The target is a DUF2478 domain-containing protein from Entomomonas, possibly a single domain of it.

Target sequence: MKNSNVDIATIMHRGDGEYDWLIREFVNELTTAGWNVQGLLTKRSRNPMIIYNLNDNQEFIISQQLGKQSLSCSLDLGELAAAAFVLRKALAEKADLVIVNRFGTAEAEGKGFIAEMLALMNEGIPILTLTNIKYLTQWNEFTGGLAVELKPNKQALHDWFKRIKNIL

Starting nanobody, numbered sequentially rather than by an antibody scheme: QVQLQESGGGLVQPGGSLRLSCTASESILSLLSLGWYRQISGKERELVARILIRTDRTDYSDSVKGRFTITRDNTKNTVYLQMNSLKRGDTAVYYCNAVFYRGSSIVQIWGQGTQVTVSS

The two are predicted to dock like this:
């Protein structure tokens, strides 16, 4: 039972795609050092929304354009389930760190990858995600106020990772 | 600056064994990982085996699993690679590699390399 040491962190963002490159670089550095980092990153935020498995670059088209009315999208539940499997596999492997591409609209409504995030938290597996600042309230409710908010730079990311892994 | 000193390379027949050693100039307990890569002539350097120091987890490339074993001796600041059932395809220069934090940056360093030649 891990109730006082929260290993979940987010960088808050305002715009689309703002910090995906930073998380990608951080993951590459950890992987080069031998850490088992698993998860999902966003390749494209909308029209369509595309996320990918950070280790093999398999893409998932999560929202697809529909209808001539332009801005409507529907979630591809099959693609969403396939992407969620990446997170479930990371749990089964006891990954050293799991990246969840977003805490976004679906997650703020209690959908998306919430179930997978909770399972990871219950097993004490660290999570790093990106949260749109407009969902700050929902994020705080989801994490019980125990999450860490990180500045969007490599130093903050590495200092956090060193802290959670007890590296001097 | 951490420095790495390798030993144990040489000429061996197929099916034979060698044991490589790599000694760090500082405590290996401060490292993130320590292990070996190899460079087969005309190819890029590739992972052979490494130990993640803080968790004692080991990683092996698929080509060496079951034949090579990596171990460490913390008191000697040394990592060992036991290489059994050697094949001609194992002929390469083997490089010790250490990875560690310098401040908030991950840094890696390399040994000078030791030649392993598997030939009849």
């Amino acid at each position: 039972m891990k109730n006082s040491n929260v290993d979940i962190a987010t960088i808050m963002h305002r715009g689309d795609g703002e910090y995906d490159w930073l998380i990608r670089e951080f993951v590459n550095e950890l992987t080069t050092a031998g850490w088992n980092v698993q998860g999902l990153l966003t390749k494209r935020s909308r029209n369509p929304m595309i996320i990918y498995n950070l280790n093999d670059n398999q893409e998932f088209i999560i929202s697809q354009q529909l209808g001539k009315q332009s801005l409507s999208c529907s979630l591809d539940l099959g693609e969403l389930a396939a992407a969620a499997f990446v997170l479930r596999k990371a749990l089964a492997e006891k990954a050293d760190l799991v990246i969840v591409n977003r805490f976004g609209t679906a997650e703020a409504e209690g959908k998306g990858f919430i179930a997978e995030m909770l399972a990871l938290m219950n097993e004490g597996i660290p999570i790093l995600t990106l949260t749109n600042i407009k969902y700050l309230t929902q994020w705080n409710e989801f994490t019980g106020g125990l999450a860490v908010e990180l500045k969007p730079n490599k130093q903050a990311l590495h200092d956090w990772f060193k802290r959670i892994k007890n590296i001097l | 600056q951490v420095q790495l000193q390798e030993s144990g390379g040489g000429l061996v027949q197929p099916g034979g064994s060698l044991r490589l050693s790599c000694t760090a100039s500082e405590s290996i307990l401060s490292l993130l990982s320590l292990g070996w890569y190899r460079q087969i002539s005309g190819k890029e350097r590739e992972l052979v085996a490494r130990i993640l120091i803080r968790t004692d987890r080991t990683d092996y490339s698929d080509s060496v699993k079951g034949r090579f074993t990596i171990t460490r001796d913390n008191t000697k600041n040394t990592v060992y690679l036991q290489m059994n059932s050697l094949k001609r395809g194992d002929t390469a220069v083997y490089y010790c590699n250490a990875v560690f934090y310098r401040g908030s940056s991950i840094v890696q360093i390399w040994g000078q390399g030791t030649q392993v030649t598997v030939s009849s």

All structures and effects described here come from computation, and none has been measured by experiment.

## Step 1: Position 101

With Tyr101→Val in the binder's CDR3, predicted binding is greatly reduced. In the parent, here the starting design, the tyrosine hydrogen-bonds to target His158 and lies against His158, Lys162 and Ile167. The variant docks differently, with the valine beside target Leu118. A short side chain with no polar group probably cannot hold the original site.

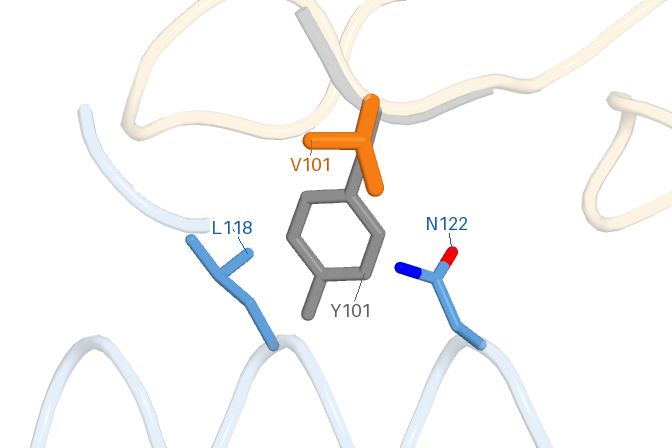
Tyr101→Val near target Leu118 and Asn122, with the old binder laid onto the new pose; close-ups show the old side chain gray, the new orange and target residues blue. Here and below, any dashes link polar atoms that lie close in one sampled model; some don't hold up in repeat predictions, and the text doesn't count them.

## Step 2: Position 57

Arg57→Lys in CDR2 leaves predicted binding essentially unchanged, and the parent is kept. The arginine forms a salt bridge with target Asp96, whereas the lysine has the same charge but no lasting partner. That bridge appears to contribute little.

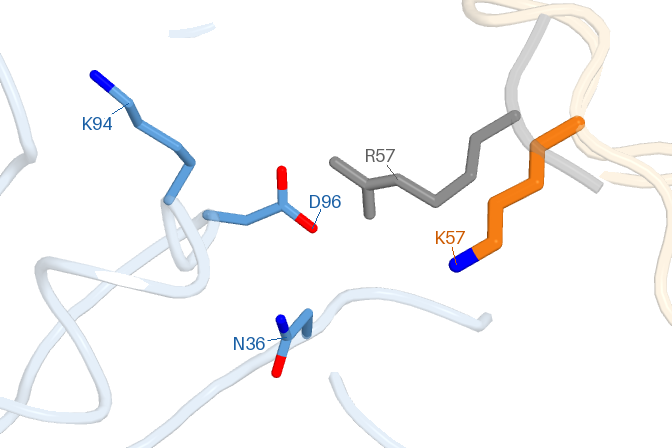
Arg57→Lys with target Asn36, Lys94 and Asp96.

## Step 3: Positions 101 and 106

Together, Tyr101→Asp and Ile106→Asn in CDR3 rank far lower. The parent's Ile106 rests against target Leu30, Ala33 and His158, sharing the histidine with Tyr101. The variant cannot be placed reliably on the target. Small polar groups probably suit this partly hydrophobic surface poorly, though the two effects cannot be separated.

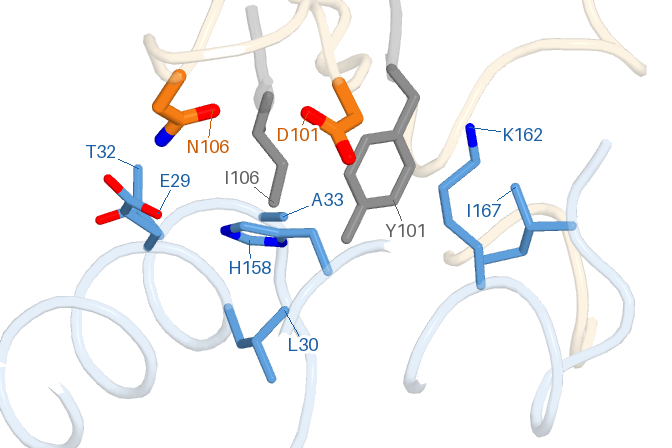
Tyr101→Asp and Ile106→Asn laid onto the parent's pose, with target Leu30, Ala33, His158, Lys162 and Ile167.

## Step 4: Position 108

The calculation disfavors Gln108→Lys in CDR3. Both side chains only graze target Thr32. The change adds a positive charge at the edge of the interface, but the contacts do not explain the loss.

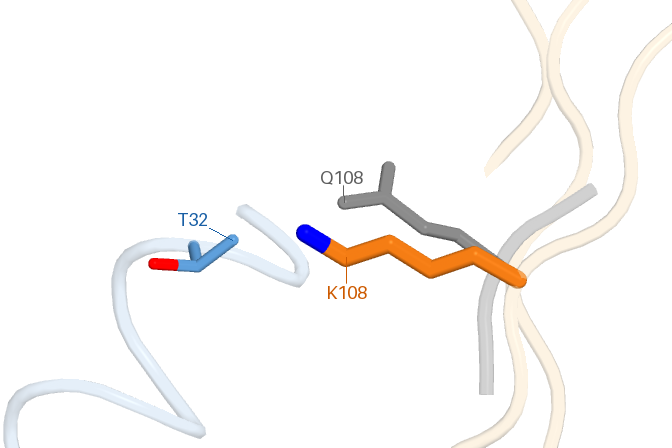
Gln108→Lys beside target Thr32.

## Step 5: Position 33

Ser33→Ala in CDR1 makes the modelled interface deteriorate. The binder residue brushes target Ala33 both before and after. The serine hydroxyl may have some value, although no lost contact shows it.

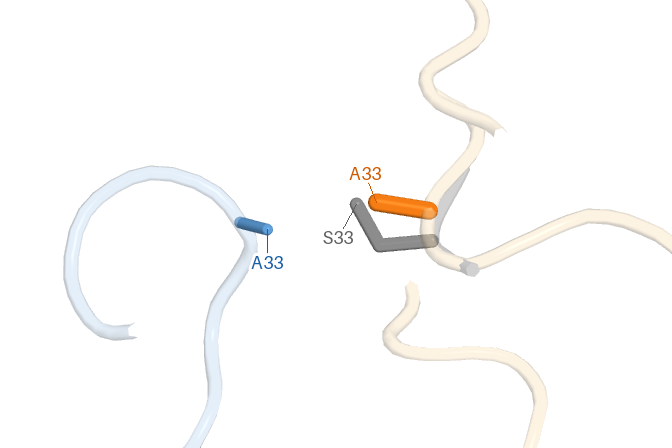
Binder Ser33→Ala beside target Ala33.

## Step 6: Position 104

Ser104→Tyr in CDR3 is strongly disfavored. The serine sits against target Gln155 and hydrogen-bonds to Asp159, both in a helix. With tyrosine, the model finds no dependable binding mode. Tyrosine also has a hydroxyl, but carries it on a long, rigid ring that probably cannot fit where serine does.

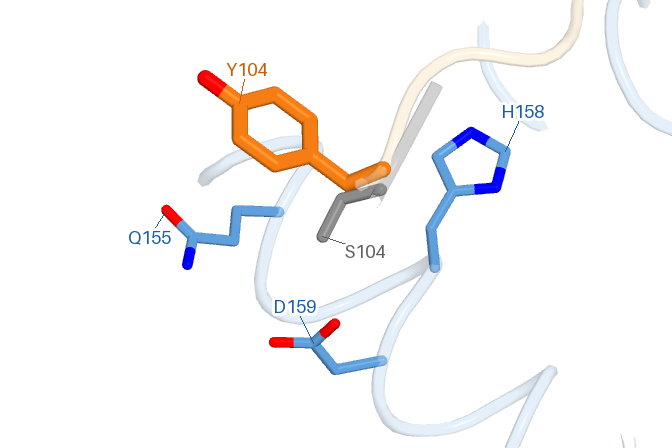
Ser104→Tyr with target Gln155, His158 and Asp159.

## Step 7: Position 101

For Tyr101→Phe, predicted binding falls sharply. Phenylalanine retains the ring that lies against target His158, Lys162 and Ile167, yet the docking becomes uncertain. Since only the hydroxyl is removed, the hydrogen bond to His158 is probably central to holding the binder in place.

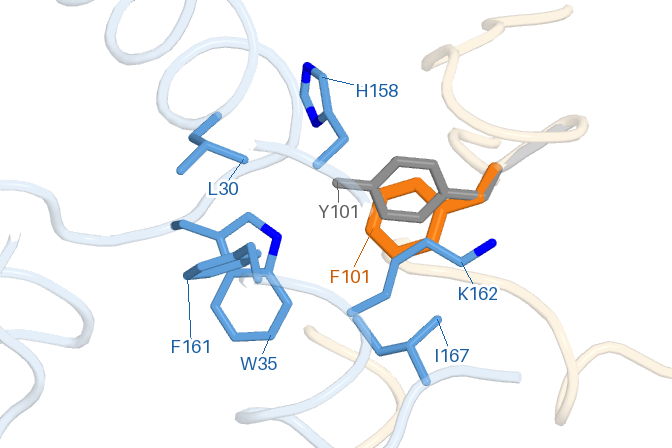
Tyr101→Phe laid onto the parent's pose, with target His158, Phe161, Lys162 and Ile167.

## Step 8: Positions 33 and 34

The CDR1 pair Ser33→Ala and Leu34→Ile ranks lower than the parent. Binder residue 33 still just reaches target Ala33, and residue 34 has no persistent target contact in either form. Ser33→Ala is disfavored alone and may account for the result, with no sign that isoleucine rescues it.

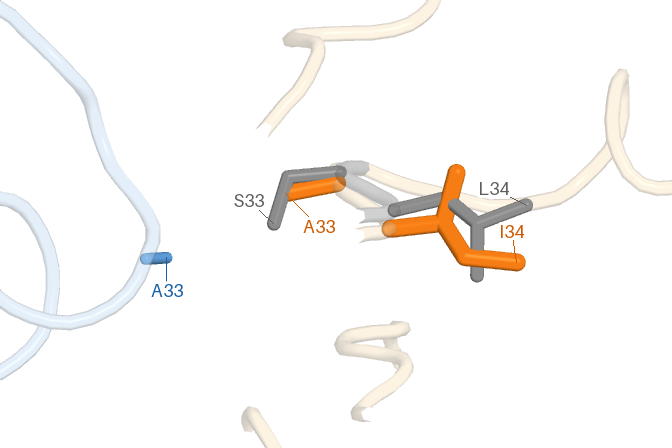
Binder Ser33→Ala and Leu34→Ile near target Ala33.

## Step 9: Positions 52 and 106

Combining Leu52→Phe in CDR2 with Ile106→Glu in CDR3 greatly reduces predicted binding. In the parent, Leu52 lies over target Gly34, and Ile106 meets Leu30, Ala33 and His158. The variant has no well-defined position on the target. A charge on that largely nonpolar patch could be costly, as could a bulky ring over the glycine, and neither is tested alone.

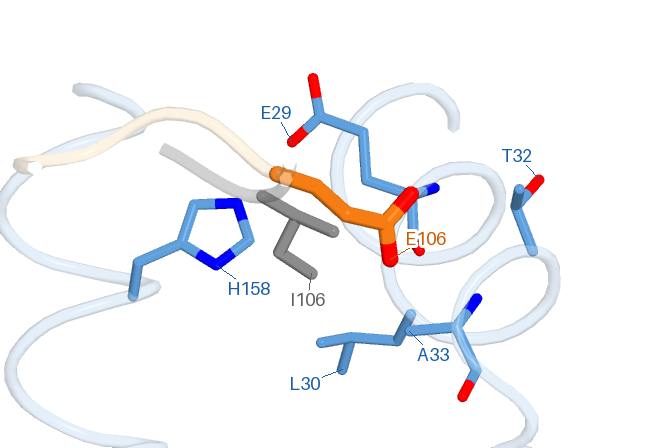
Ile106→Glu laid onto the parent's pose, with target Glu29, Leu30, Ala33 and His158.

## Step 10: Position 101

Tyr101→Ser ranks far below the parent. The tyrosine's contacts with target His158, Lys162 and Ile167 give way to an uncertain placement. Serine offers a hydroxyl but presumably lacks the reach to deliver it to the histidine. Taken with the phenylalanine result, this suggests that ring and hydroxyl are needed together.

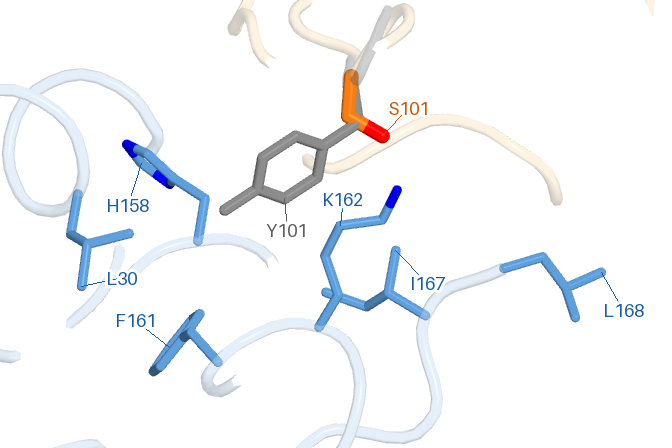
Tyr101→Ser laid onto the parent's pose, with target His158, Phe161, Lys162 and Ile167.

## Step 11: Positions 32 and 108

When Leu32→Phe in CDR1 accompanies Gln108→Thr in CDR3, the modelled interface deteriorates severely. The parent's Leu32 touches target Trp35 and Ile167, while Gln108 skims target Thr32. No trustworthy complex emerges for the variant. The larger ring may crowd the tryptophan and isoleucine, but position 108 has already proved sensitive and could share the blame.

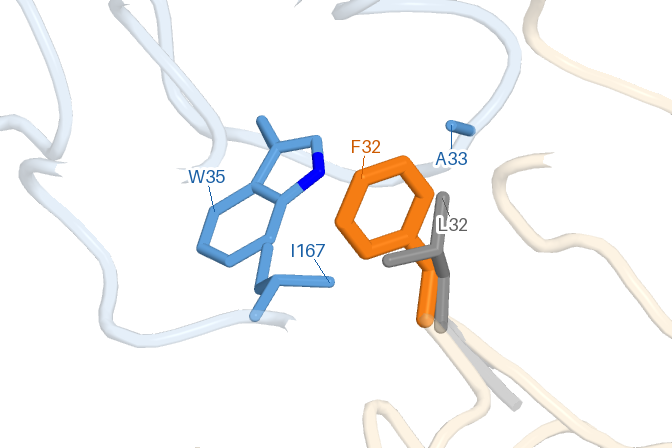
Leu32→Phe with target Ala33, Trp35 and Ile167.

## Step 12: Position 104

The calculation strongly disfavors Ser104→Leu. Leucine cannot reproduce the serine's hydrogen bond to target Asp159, and it brings nonpolar bulk toward Gln155. As with tyrosine, the binder's placement becomes unreliable. Both results suggest that this polar part of the helix suits a small hydrogen-bond donor.

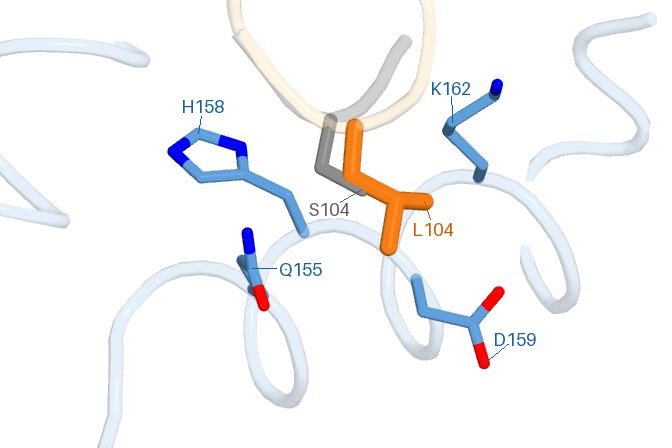
Ser104→Leu with target Gln155, His158, Asp159 and Lys162.

## Step 13: Position 54

With Arg54→Tyr in CDR2, predicted binding is improved. The arginine hydrogen-bonds to the backbone of target Lys165 and touches Ile167. The tyrosine gives up that bond, keeps Ile167 and adds Trp35. An aromatic ring against these two hydrophobic residues seems worth more than the polar contact it replaces. This variant becomes the parent.

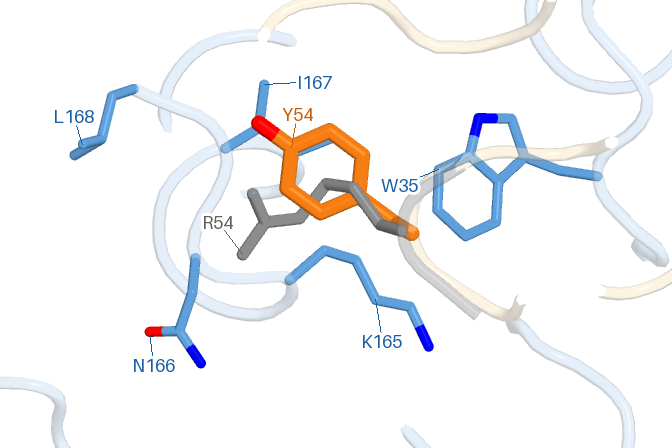
Arg54→Tyr with target Trp35, Lys165 and Ile167.

## Step 14: Positions 32 and 99

Leu32→Gly in CDR1 and Val99→Ala in CDR3 together rank higher. Binder residue 32 loses its contact with target Ile167, while residue 99 stays against target Ala33. New contacts appear nearby: the binder's Ser33 hydrogen-bonds to the backbone of target Ala33, its Arg50 meets target Gly34, and its Ile106 gains contact with target Leu30 relative to this parent.

Trimming the side chains may let the binder settle closer to the helix end, though neither change can be credited alone. Both are carried forward with Tyr54.

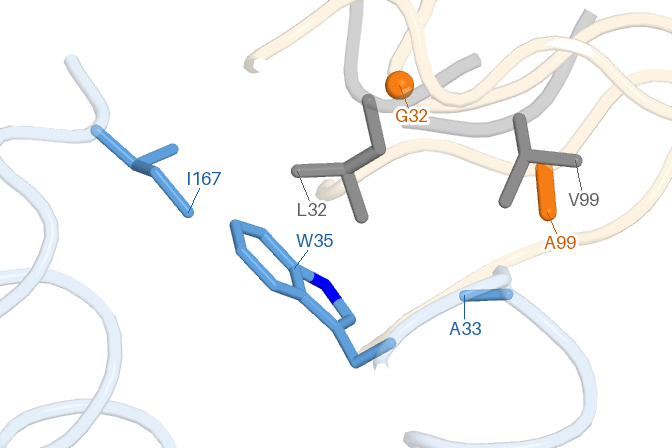
Leu32→Gly and Val99→Ala with target Ala33, Trp35 and Ile167.

## Step 15: Position 52

The modelled interface improves with Leu52→Gln in CDR2. Glutamine keeps the leucine's contacts with target Gly34 and Trp35 and adds a hydrogen bond to the backbone of target Ala33. Around it, binder Arg50 gains a hydrogen bond to the backbone of target Thr31, Thr55 reaches target Trp35, and Ser33 rests against target Ala33.

Backbone carbonyls at the end of a helix often lack partners, which probably explains why a slender amide suits this spot. Gln52 joins the parent.

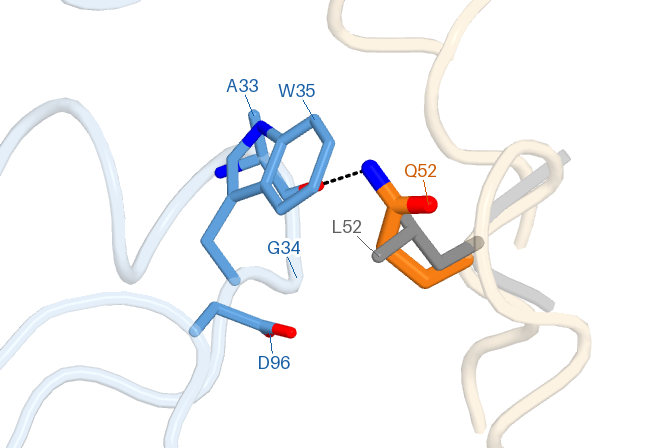
Leu52→Gln with target Ala33, Gly34 and Trp35.

## Step 16: Position 54

Tyr54→Trp in CDR2 reduces predicted binding. The larger ring retains target Trp35 and Ile167 and also reaches Ala33, but its neighbours lose ground. Binder Ser33 no longer rests on target Ala33, Arg50 loses its bond to the target Thr31 backbone, and Gln52 switches its backbone partner from target Ala33 to Gly34. The extra bulk appears to disturb the fit at the helix end, so Tyr54 stays.

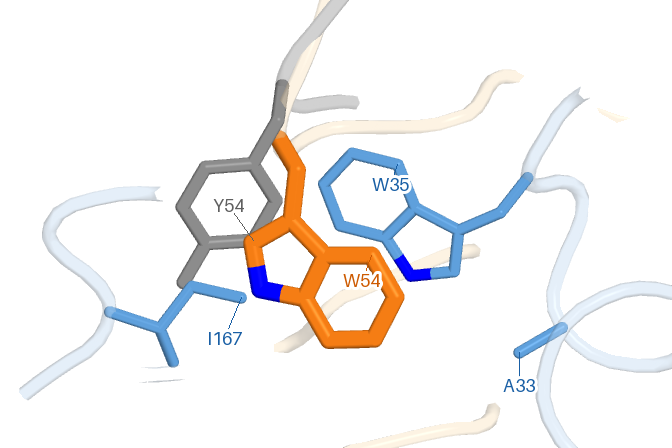
Tyr54→Trp with target Ala33, Trp35 and Ile167.

## Step 17: Positions 52 and 59

The CDR2 pair Gln52→Tyr and Asp59→Leu ranks far lower. It removes the amide that hydrogen-bonds to the backbone of target Ala33, along with an aspartate that only brushes target Gly34. The model cannot dock the variant with any certainty. A ring at 52 may be too bulky, as step 9 also hints, but both cases involve a second change.

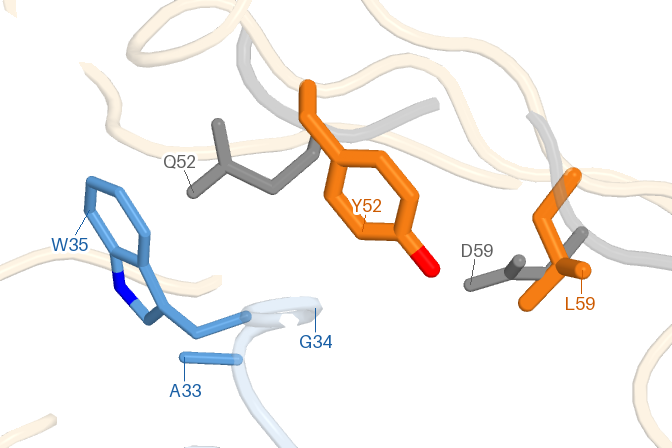
Gln52→Tyr and Asp59→Leu with target Ala33, Gly34 and Trp35.

## Step 18: Position 101

Tyr101→Leu in CDR3 is heavily disfavored by the calculation. Leucine is hydrophobic, but it cannot hydrogen-bond to target His158 or offer a flat ring to Lys162 and Ile167, and no convincing complex results. Even with the gains in the other loops, the interface appears to depend on this tyrosine.

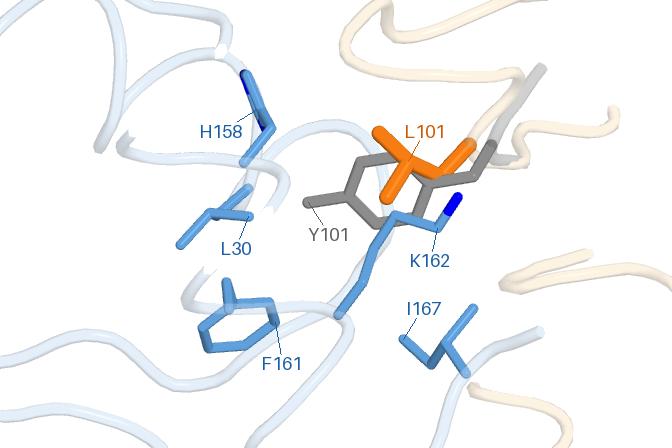
Tyr101→Leu laid onto the parent's pose, with target His158, Phe161, Lys162 and Ile167.

## What the target wants

The best design is the one from step 15, carrying Leu32→Gly, Leu52→Gln, Arg54→Tyr and Val99→Ala. It ranks far higher than the start, and its interface is predicted with confidence.

Final sequence: QVQLQESGGGLVQPGGSLRLSCTASESILSLGSLGWYRQISGKERELVARIQIYTDRTDYSDSVKGRFTITRDNTKNTVYLQMNSLKRGDTAVYYCNAAFYRGSSIVQIWGQGTQVTVSS

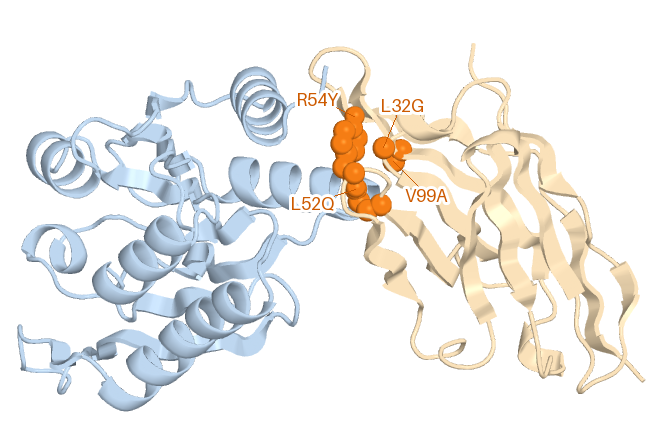
The whole final complex, with the target pale blue, the binder pale orange and side chains that differ from the start as orange spheres.

On the target helix bearing His158, the predictions favor keeping CDR3 as it is. Binder position 101 needs tyrosine, with both its ring and its hydroxyl. Position 104 suits a small donor such as serine for target Asp159, next to the backbone hydrogen bond from binder Gly103 to target Lys162. Hydrophobic Ile106 spans target Leu30, Ala33 and His158, although its replacements are tested only in pairs.

At the helix end and loop from target Thr31 to Trp35, the predictions favor a close fit with hydrogen bonds to the backbone, supplied by binder Arg50 and Gln52. Small residues at binder positions 32 and 99 are favored together, and tyrosine at 54 covers target Trp35 and Ile167 better than either arginine or tryptophan does. Binder Ser33 and Gln108 are worth keeping despite their light initial contacts. The salt bridge from Arg57 to target Asp96 seems dispensable and is absent from the final model.

The calculations argue against replacing Tyr101, enlarging Ser104 or going up to tryptophan at 54. On the weaker evidence of paired changes, they also disfavor polar or charged groups at 106 and aromatic rings at binder positions 32 and 52.